# Nanobody edits against a Bacteroidales HEAT repeat domain-containing protein

Target sequence: MDNKINEIEKINLQNDEDLVLLENYISTLPLNKELLIALFNLLERYPNFNFGEPGRVIHLMERYENNIYAPLLFDSLKRKPTKYTLWMLNRYLNSIPEEEQKEGIDLLKEIVAKDSNPEIVDEAIFFLQDYL

Starting nanobody, numbered sequentially along the chain: QVQLQESGGGLVEAGGSLRLSCLGSGLITNFLIVGWFRQAPGKEREFVASIAIYSGRTNYADSVKGRFTISRDNAKNTVYLQMSSLKPEDTAVYYCAGMLVDADNVWGQGTQVTVSS

Predicted starting complex, target first:
Amino acid sequence: MDNKINEIEKINLQNDEDLVLLENYISTLPLNKELLIALFNLLERYPNFNFGEPGRVIHLMERYENNIYAPLLFDSLKRKPTKYTLWMLNRYLNSIPEEEQKEGIDLLKEIVAKDSNPEIVDEAIFFLQDYL
Amino acid sequence: QVQLQESGGGLVEAGGSLRLSCLGSGLITNFLIVGWFRQAPGKEREFVASIAIYSGRTNYADSVKGRFTISRDNAKNTVYLQMSSLKPEDTAVYYCAGMLVDADNVWGQGTQVTVSS
Repeated sequence: MDNKINEIEKINLQNDEDLVLLENYISTLPLNKELLIALFNLLERYPNFNFGEPGRVIHLMERYENNIYAPLLFDSLKRKPTKYTLWMLNRYLNSIPEEEQKEGIDLLKEIVAKDSNPEIVDEAIFFLQDYL
Repeated sequence: QVQLQESGGGLVEAGGSLRLSCLGSGLITNFLIVGWFRQAPGKEREFVASIAIYSGRTNYADSVKGRFTISRDNAKNTVYLQMSSLKPEDTAVYYCAGMLVDADNVWGQGTQVTVSS
């Protein structure tokens, strides 16, 4: 069991059926930190794959307690922002008090200022508007 | 280079039973999860059932819950789909598929199941 969770980040996703198999598989696993790390790495590996709106993978990731979820989400965004992780950041910020939102808002501003991918910058600007 | 091969399809009357097999050319313990999908003529391929190889935990589409049972036999290197209370709507080509680490998923070539009224 221990090494199988880390292997999730290395699977290949080509179509919706692959996603169904992944979703069913991860639903059988314990919700530990290693799984969440692997899923963030998977999202970064597949930035353009359709995981849903947001879908079972993202919903599972959001079930983690914030003291585990938020640091890993922020680390993922610092490594490689994706449309899904930006959306997850916005959902996270909406779930916490305004006085706790500064770090996430600053991260959005940093992404707007520094990221070279215009689609990522546009998405970050879209979410940032809610906090201006 | 693991391959999957389905067998056990055929013609069966409504209300009948059929058992499909998915045999691996390599060890099925190399898969994280094995599943069955089906495709009726003119329709999109849809999920039927899956089994996580190590835990044995299963998932089923709502349309087959209570009628189909997925199982594995690691010694025979095979995943089974036991189908009961079959309906004409179950008529389809049935495919097994397995998820591997660091490789593309593996699909069988399919086996025809035809349920006559």

All structures and effects on binding described here come from a prediction model, not from laboratory measurements.

## G35L

One would expect the G35L mutant to bind more weakly than the parent (the best design so far, here the starting nanobody). Gly35 in CDR1 only grazes target Leu21, and with leucine there the model finds no reliable binding mode. Glycine may leave room that a bulky side chain takes away.

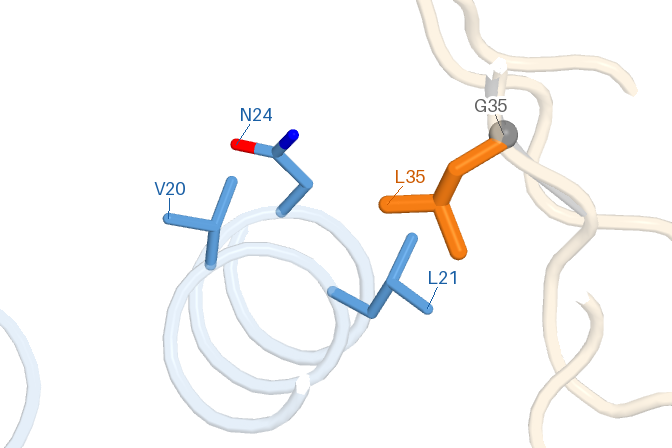
G35L laid onto the parent's pose near target Val20, Leu21 and Asn24, with the old side chain gray, the new one orange and target residues blue. These views use one predicted model apiece and draw its polar contacts as dashes; a bond that most other predictions lack is treated as absent in the text.

## R57N

The R57N mutant's predicted affinity is much higher than the parent's. Arg57 in CDR2 lies against target Thr28 and hydrogen-bonds to its backbone, while asparagine keeps only the packing. The contacts do not explain the gain, though a short, neutral side chain may be easier to fit at this edge. The mutant becomes the parent.

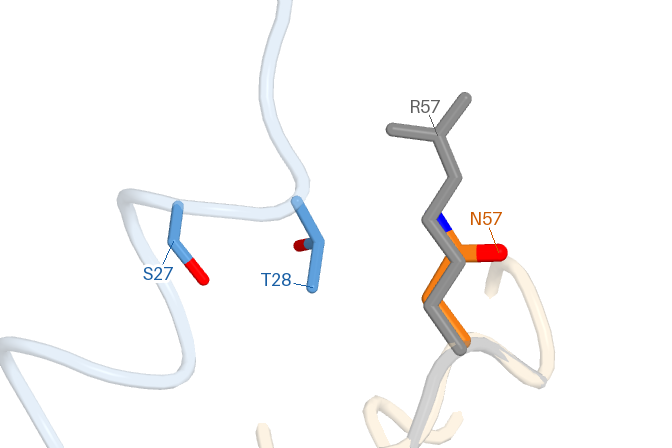
R57N beside target Ser27 and Thr28.

## S50T

With S50T, the binder is predicted to grip the target far less well. Ser50 in CDR2 hydrogen-bonds to target Asn24. In the mutant the nanobody docks differently, and Thr50 bonds to target Gln129 instead. Threonine retains the hydroxyl, so its extra methyl group may be what the original site cannot accommodate. Ser50 stays.

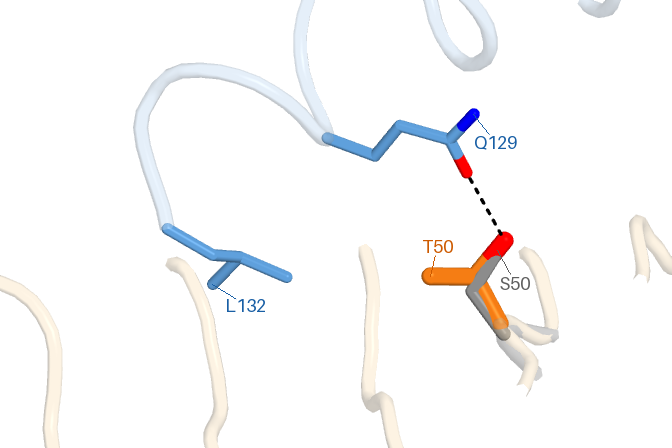
S50T near target Gln129 and Leu132, with the parent laid onto the mutant's pose.

## I33L and A103P

For I33L with A103P, the prediction is a steep drop in binding. In the parent, CDR1's Ile33 rests on target Leu21, Asn24 and Tyr25, and the backbone of CDR3's Ala103 hydrogen-bonds to target Asn12. The mutant cannot be placed with confidence. Leucine shifts the side-chain branch, while proline removes a backbone NH and constrains the loop. Either could be responsible, and neither is kept.

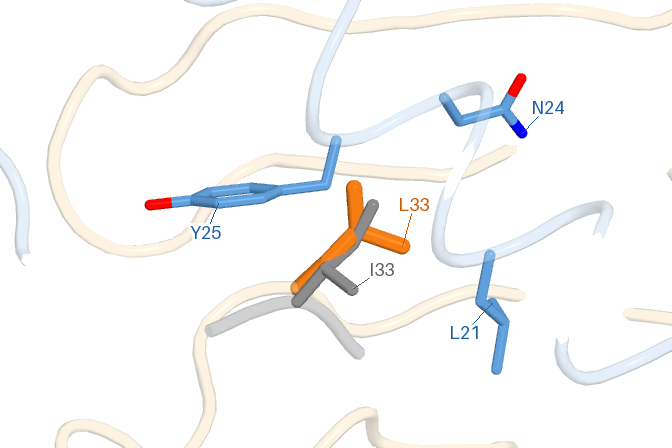
I33L with target Leu21, Asn24 and Tyr25.

## I33V

The I33V mutant is expected to bind about as tightly as the parent. Valine still meets target Leu21 and Tyr25 but no longer reaches Asn24, and binder Asp104 loses its packing against target Gln14. The two hydrophobic contacts appear to be the important ones at position 33. The parent is unchanged.

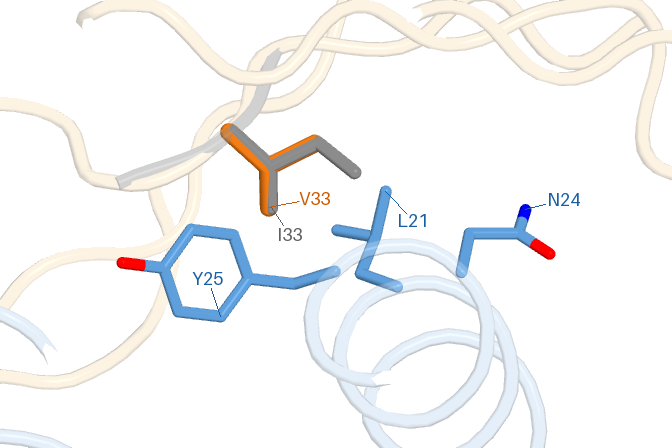
I33V with target Leu21, Asn24 and Tyr25.

## G35Y and D102E

With G35Y and D102E together, modelled affinity is far lower. The nanobody adopts another binding mode, in which Tyr35 sits against target Ile125, Gln129 and Leu132 and hydrogen-bonds to the backbone of the first two. Asp102 in CDR3 packs against target Lys10 and shares a backbone hydrogen bond with it, whereas Glu102 has no lasting contact. Crowding at position 35 would agree with G35L, but the edits are not separated. Both are dropped.

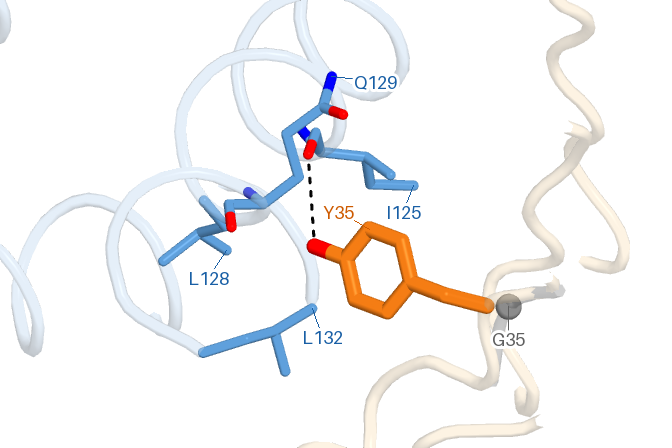
G35Y among target Ile125, Leu128, Gln129 and Leu132, with the parent laid onto the mutant's pose.

## S50I

With S50I, the computed grip on the target is much weaker. Isoleucine cannot make serine's hydrogen bond to target Asn24, and the nanobody relocates so that Ile50 touches target Ile125. Together with S50T, this suggests that the site needs a very small polar residue and excludes branched ones. Ser50 is retained.

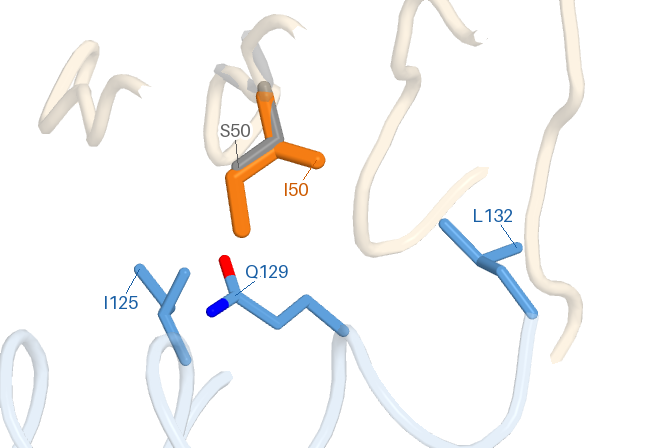
S50I near target Ile125, Gln129 and Leu132, with the parent laid onto the mutant's pose.

## M99L

The call for M99L is that predicted binding goes up. Met99 in CDR3 contacts target Ile11, Leu21 and Leu22. Leucine keeps both target leucines and trades Ile11 for Asp18. Elsewhere, binder Leu32 gains contact with target Lys4 and binder Asn105 hydrogen-bonds to the backbone of target Asn12, while binder Asp104 stops packing against target Gln14. A compact, less flexible side chain may settle better into this hydrophobic patch. The edit is carried forward.

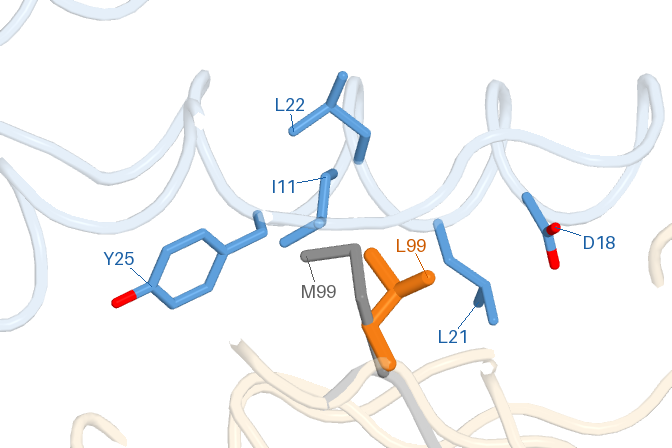
M99L among target Ile11, Asp18, Leu21, Leu22 and Tyr25.

## G35T and G98I

One would expect the mutant carrying G35T and G98I to bind much more weakly. The two glycines, in CDR1 and CDR3, each just brush target Leu21, and replacing them leaves no dependable model of the complex. Branched side chains may crowd that leucine or strain the nanobody's backbone, although the effect cannot be assigned to either edit. Both glycines stay.

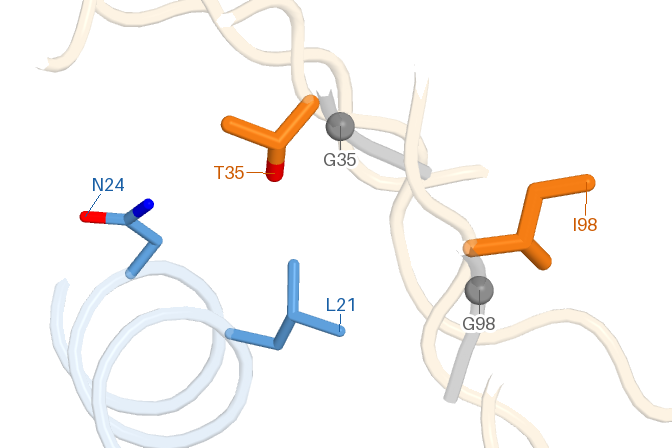
G35T and G98I near target Leu21 and Asn24.

## I33S

The I33S mutant's computed affinity falls well below the parent's. Serine keeps target Tyr25 but loses Leu21 and Asn24. The surrounding interface shifts: binder Phe47 and Asn59 make new contacts with target Asn24, as does binder Ala52 with target Thr28. Meanwhile binder Ser50 loses its bond to Asn24, and binder Arg45 and Leu99 lose packing against target Glu17 and Asp18, respectively. Since valine is tolerated, position 33 probably needs enough hydrophobic bulk to cover Leu21. The edit is discarded.

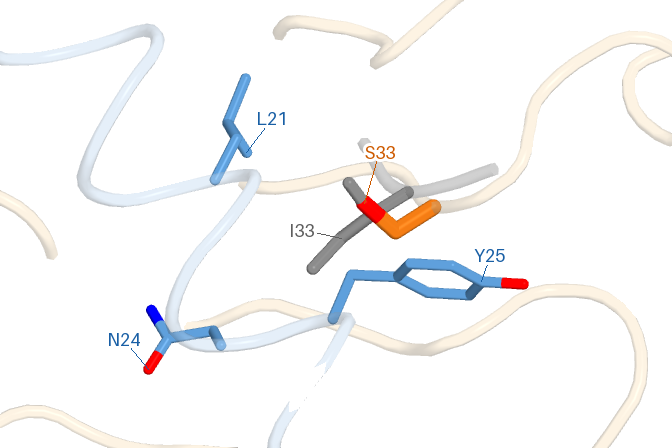
I33S with target Leu21, Asn24 and Tyr25.

## T29E

With T29E, the binder is predicted to hold the target about as well as before. Threonine and glutamate at this CDR1 position both make only marginal contact with target Lys4. The new negative charge is probably too peripheral to form a useful salt bridge. The parent keeps Thr29.

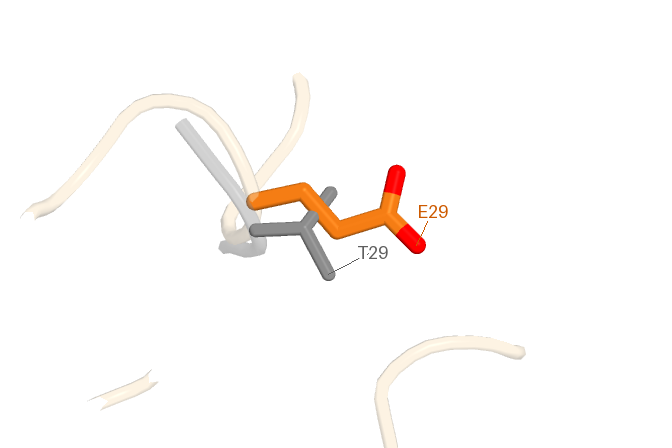
T29E, with no target residue close enough to be drawn.

## L32F and D104G

For L32F with D104G, the model calls binding roughly flat. Leu32 in CDR1 contacts target Lys4 and Tyr25, and the larger phenylalanine also reaches Glu7 and Ile11. In CDR3, Gly104 lacks aspartate's hydrogen bond to target Asn12. The loop also loses the contacts of Val101 and Asp102 with target Lys10 and the backbone bond from Ala103 to Asn12, and Asp102 ends up near the like-charged target Glu7. Better packing may offset a looser loop, but neither edit is tested alone. Neither is kept.

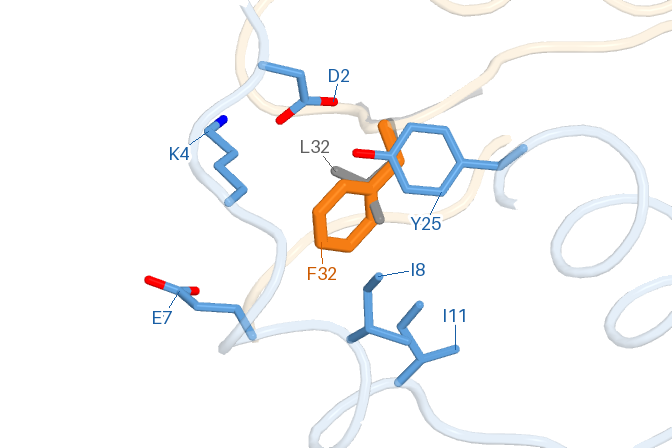
L32F among target Lys4, Glu7, Ile11 and Tyr25.

## I28L and N105T

The mutant with I28L and N105T is expected to bind more tightly than the parent. Binder position 28 in CDR1 makes no persistent target contact with either side chain. In CDR3, Thr105 preserves asparagine's hydrogen bond to target Asp18 but gives up the packing there and the bond to the backbone of target Asn12. Binder Leu99 also loses contact with Asp18, while framework Arg45 goes from simply touching target Glu17 to forming a salt bridge with it. That charge pair may account for the gain, though neither edit can be credited alone. Both enter the parent.

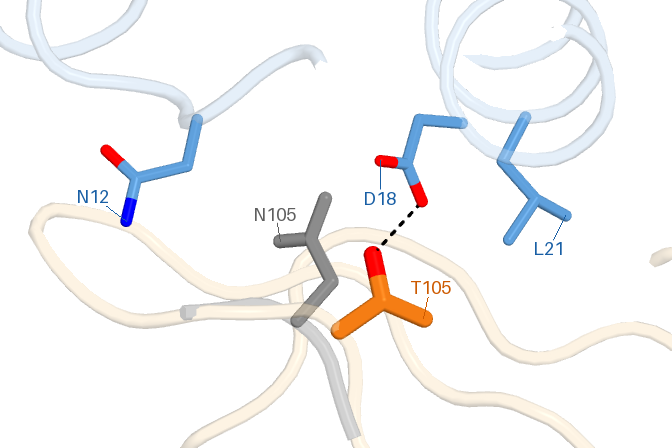
N105T with target Asn12, Asp18 and Leu21.

## L32M and N57Q

Affinity appears much lower in the model with L32M and N57Q. Met32 keeps leucine's contacts with target Ile11 and Tyr25 but loses Lys4. Gln57 lies against target Thr28 as asparagine does, and binder Tyr54 loses contact with target Met1. A penalty for length at position 57 would agree with R57N, but poorer packing at position 32 could also contribute. The parent stands.

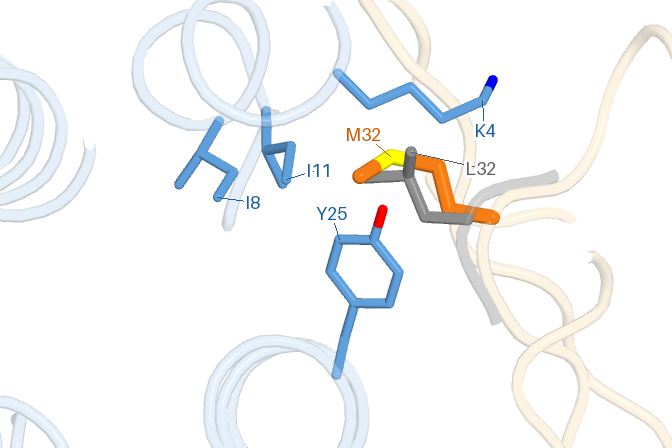
L32M among target Lys4, Ile8, Ile11 and Tyr25.

## G35S

With G35S, the predicted grip is far worse. Glycine's slight contact with target Leu21 gives way to a complex that the model cannot settle on. Even a small side chain thus seems unwelcome, whether for lack of space or because the backbone needs glycine. Gly35 remains.

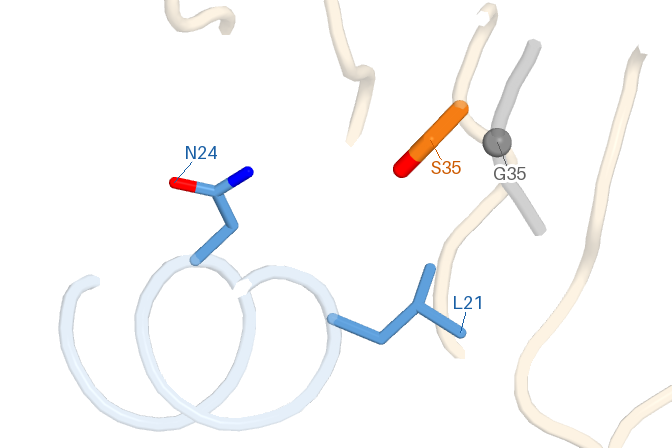
G35S near target Leu21 and Asn24.

## Y54L

The prediction for Y54L is essentially unchanged binding. Tyr54 in CDR2 lies against target Met1 and Lys4, while leucine keeps only Lys4. The aromatic ring and its contact with the target's first residue appear to add little. The parent keeps Tyr54.

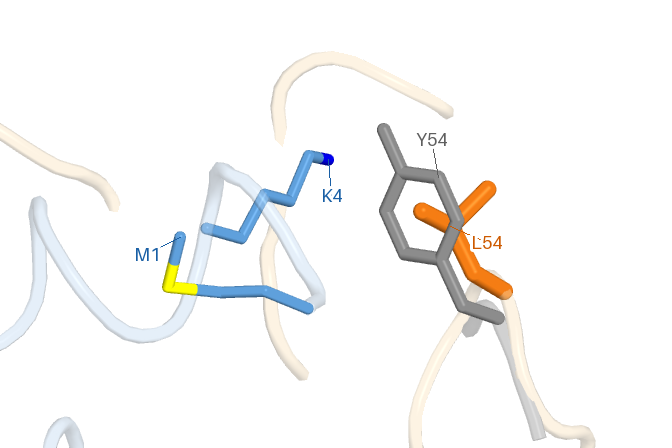
Y54L with target Met1 and Lys4.

## What the predictions favor

The best design carries I28L, R57N, M99L and N105T. It has a confidently modelled interface and is predicted to bind far better than the starting nanobody.

Final sequence: QVQLQESGGGLVEAGGSLRLSCLGSGLLTNFLIVGWFRQAPGKEREFVASIAIYSGNTNYADSVKGRFTISRDNAKNTVYLQMSSLKPEDTAVYYCAGLLVDADTVWGQGTQVTVSS

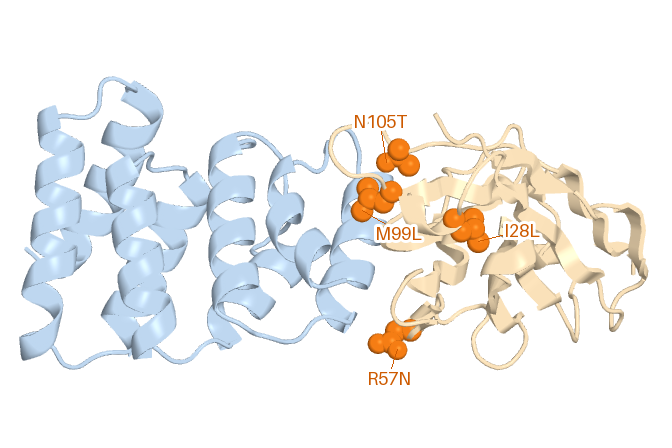
The final complex, with the target pale blue, the binder pale orange and side chains that differ from the start shown as orange spheres.

The predictions favor a snug hydrophobic cover over the target's helical patch of Ile11, Leu21, Leu22 and Tyr25. The binder provides it through leucine at 99, isoleucine or valine at 33, and Leu32. Framework Phe37, Phe47 and Trp107, which are never varied, extend the contact across target Glu17, Val20 and Leu21.

Around this patch, the favored design pairs polar groups: binder Ser50 with target Asn24, Thr105 with Asp18, Arg45 with Glu17, and Asp104 with Asn12 and Gln14. The CDR3 backbone also bonds to target Lys10 and Asn12. Against target Thr28, the short Asn57 is preferred to arginine. Binder positions 29 and 54 tolerate the edits tried, without benefit.

The models argue against replacing binder Gly35, putting a branched residue at 50, or using a small polar one at 33. Gly98, Ala103 and Asn57 also merit caution, although the unfavorable edits at those positions each come paired with another.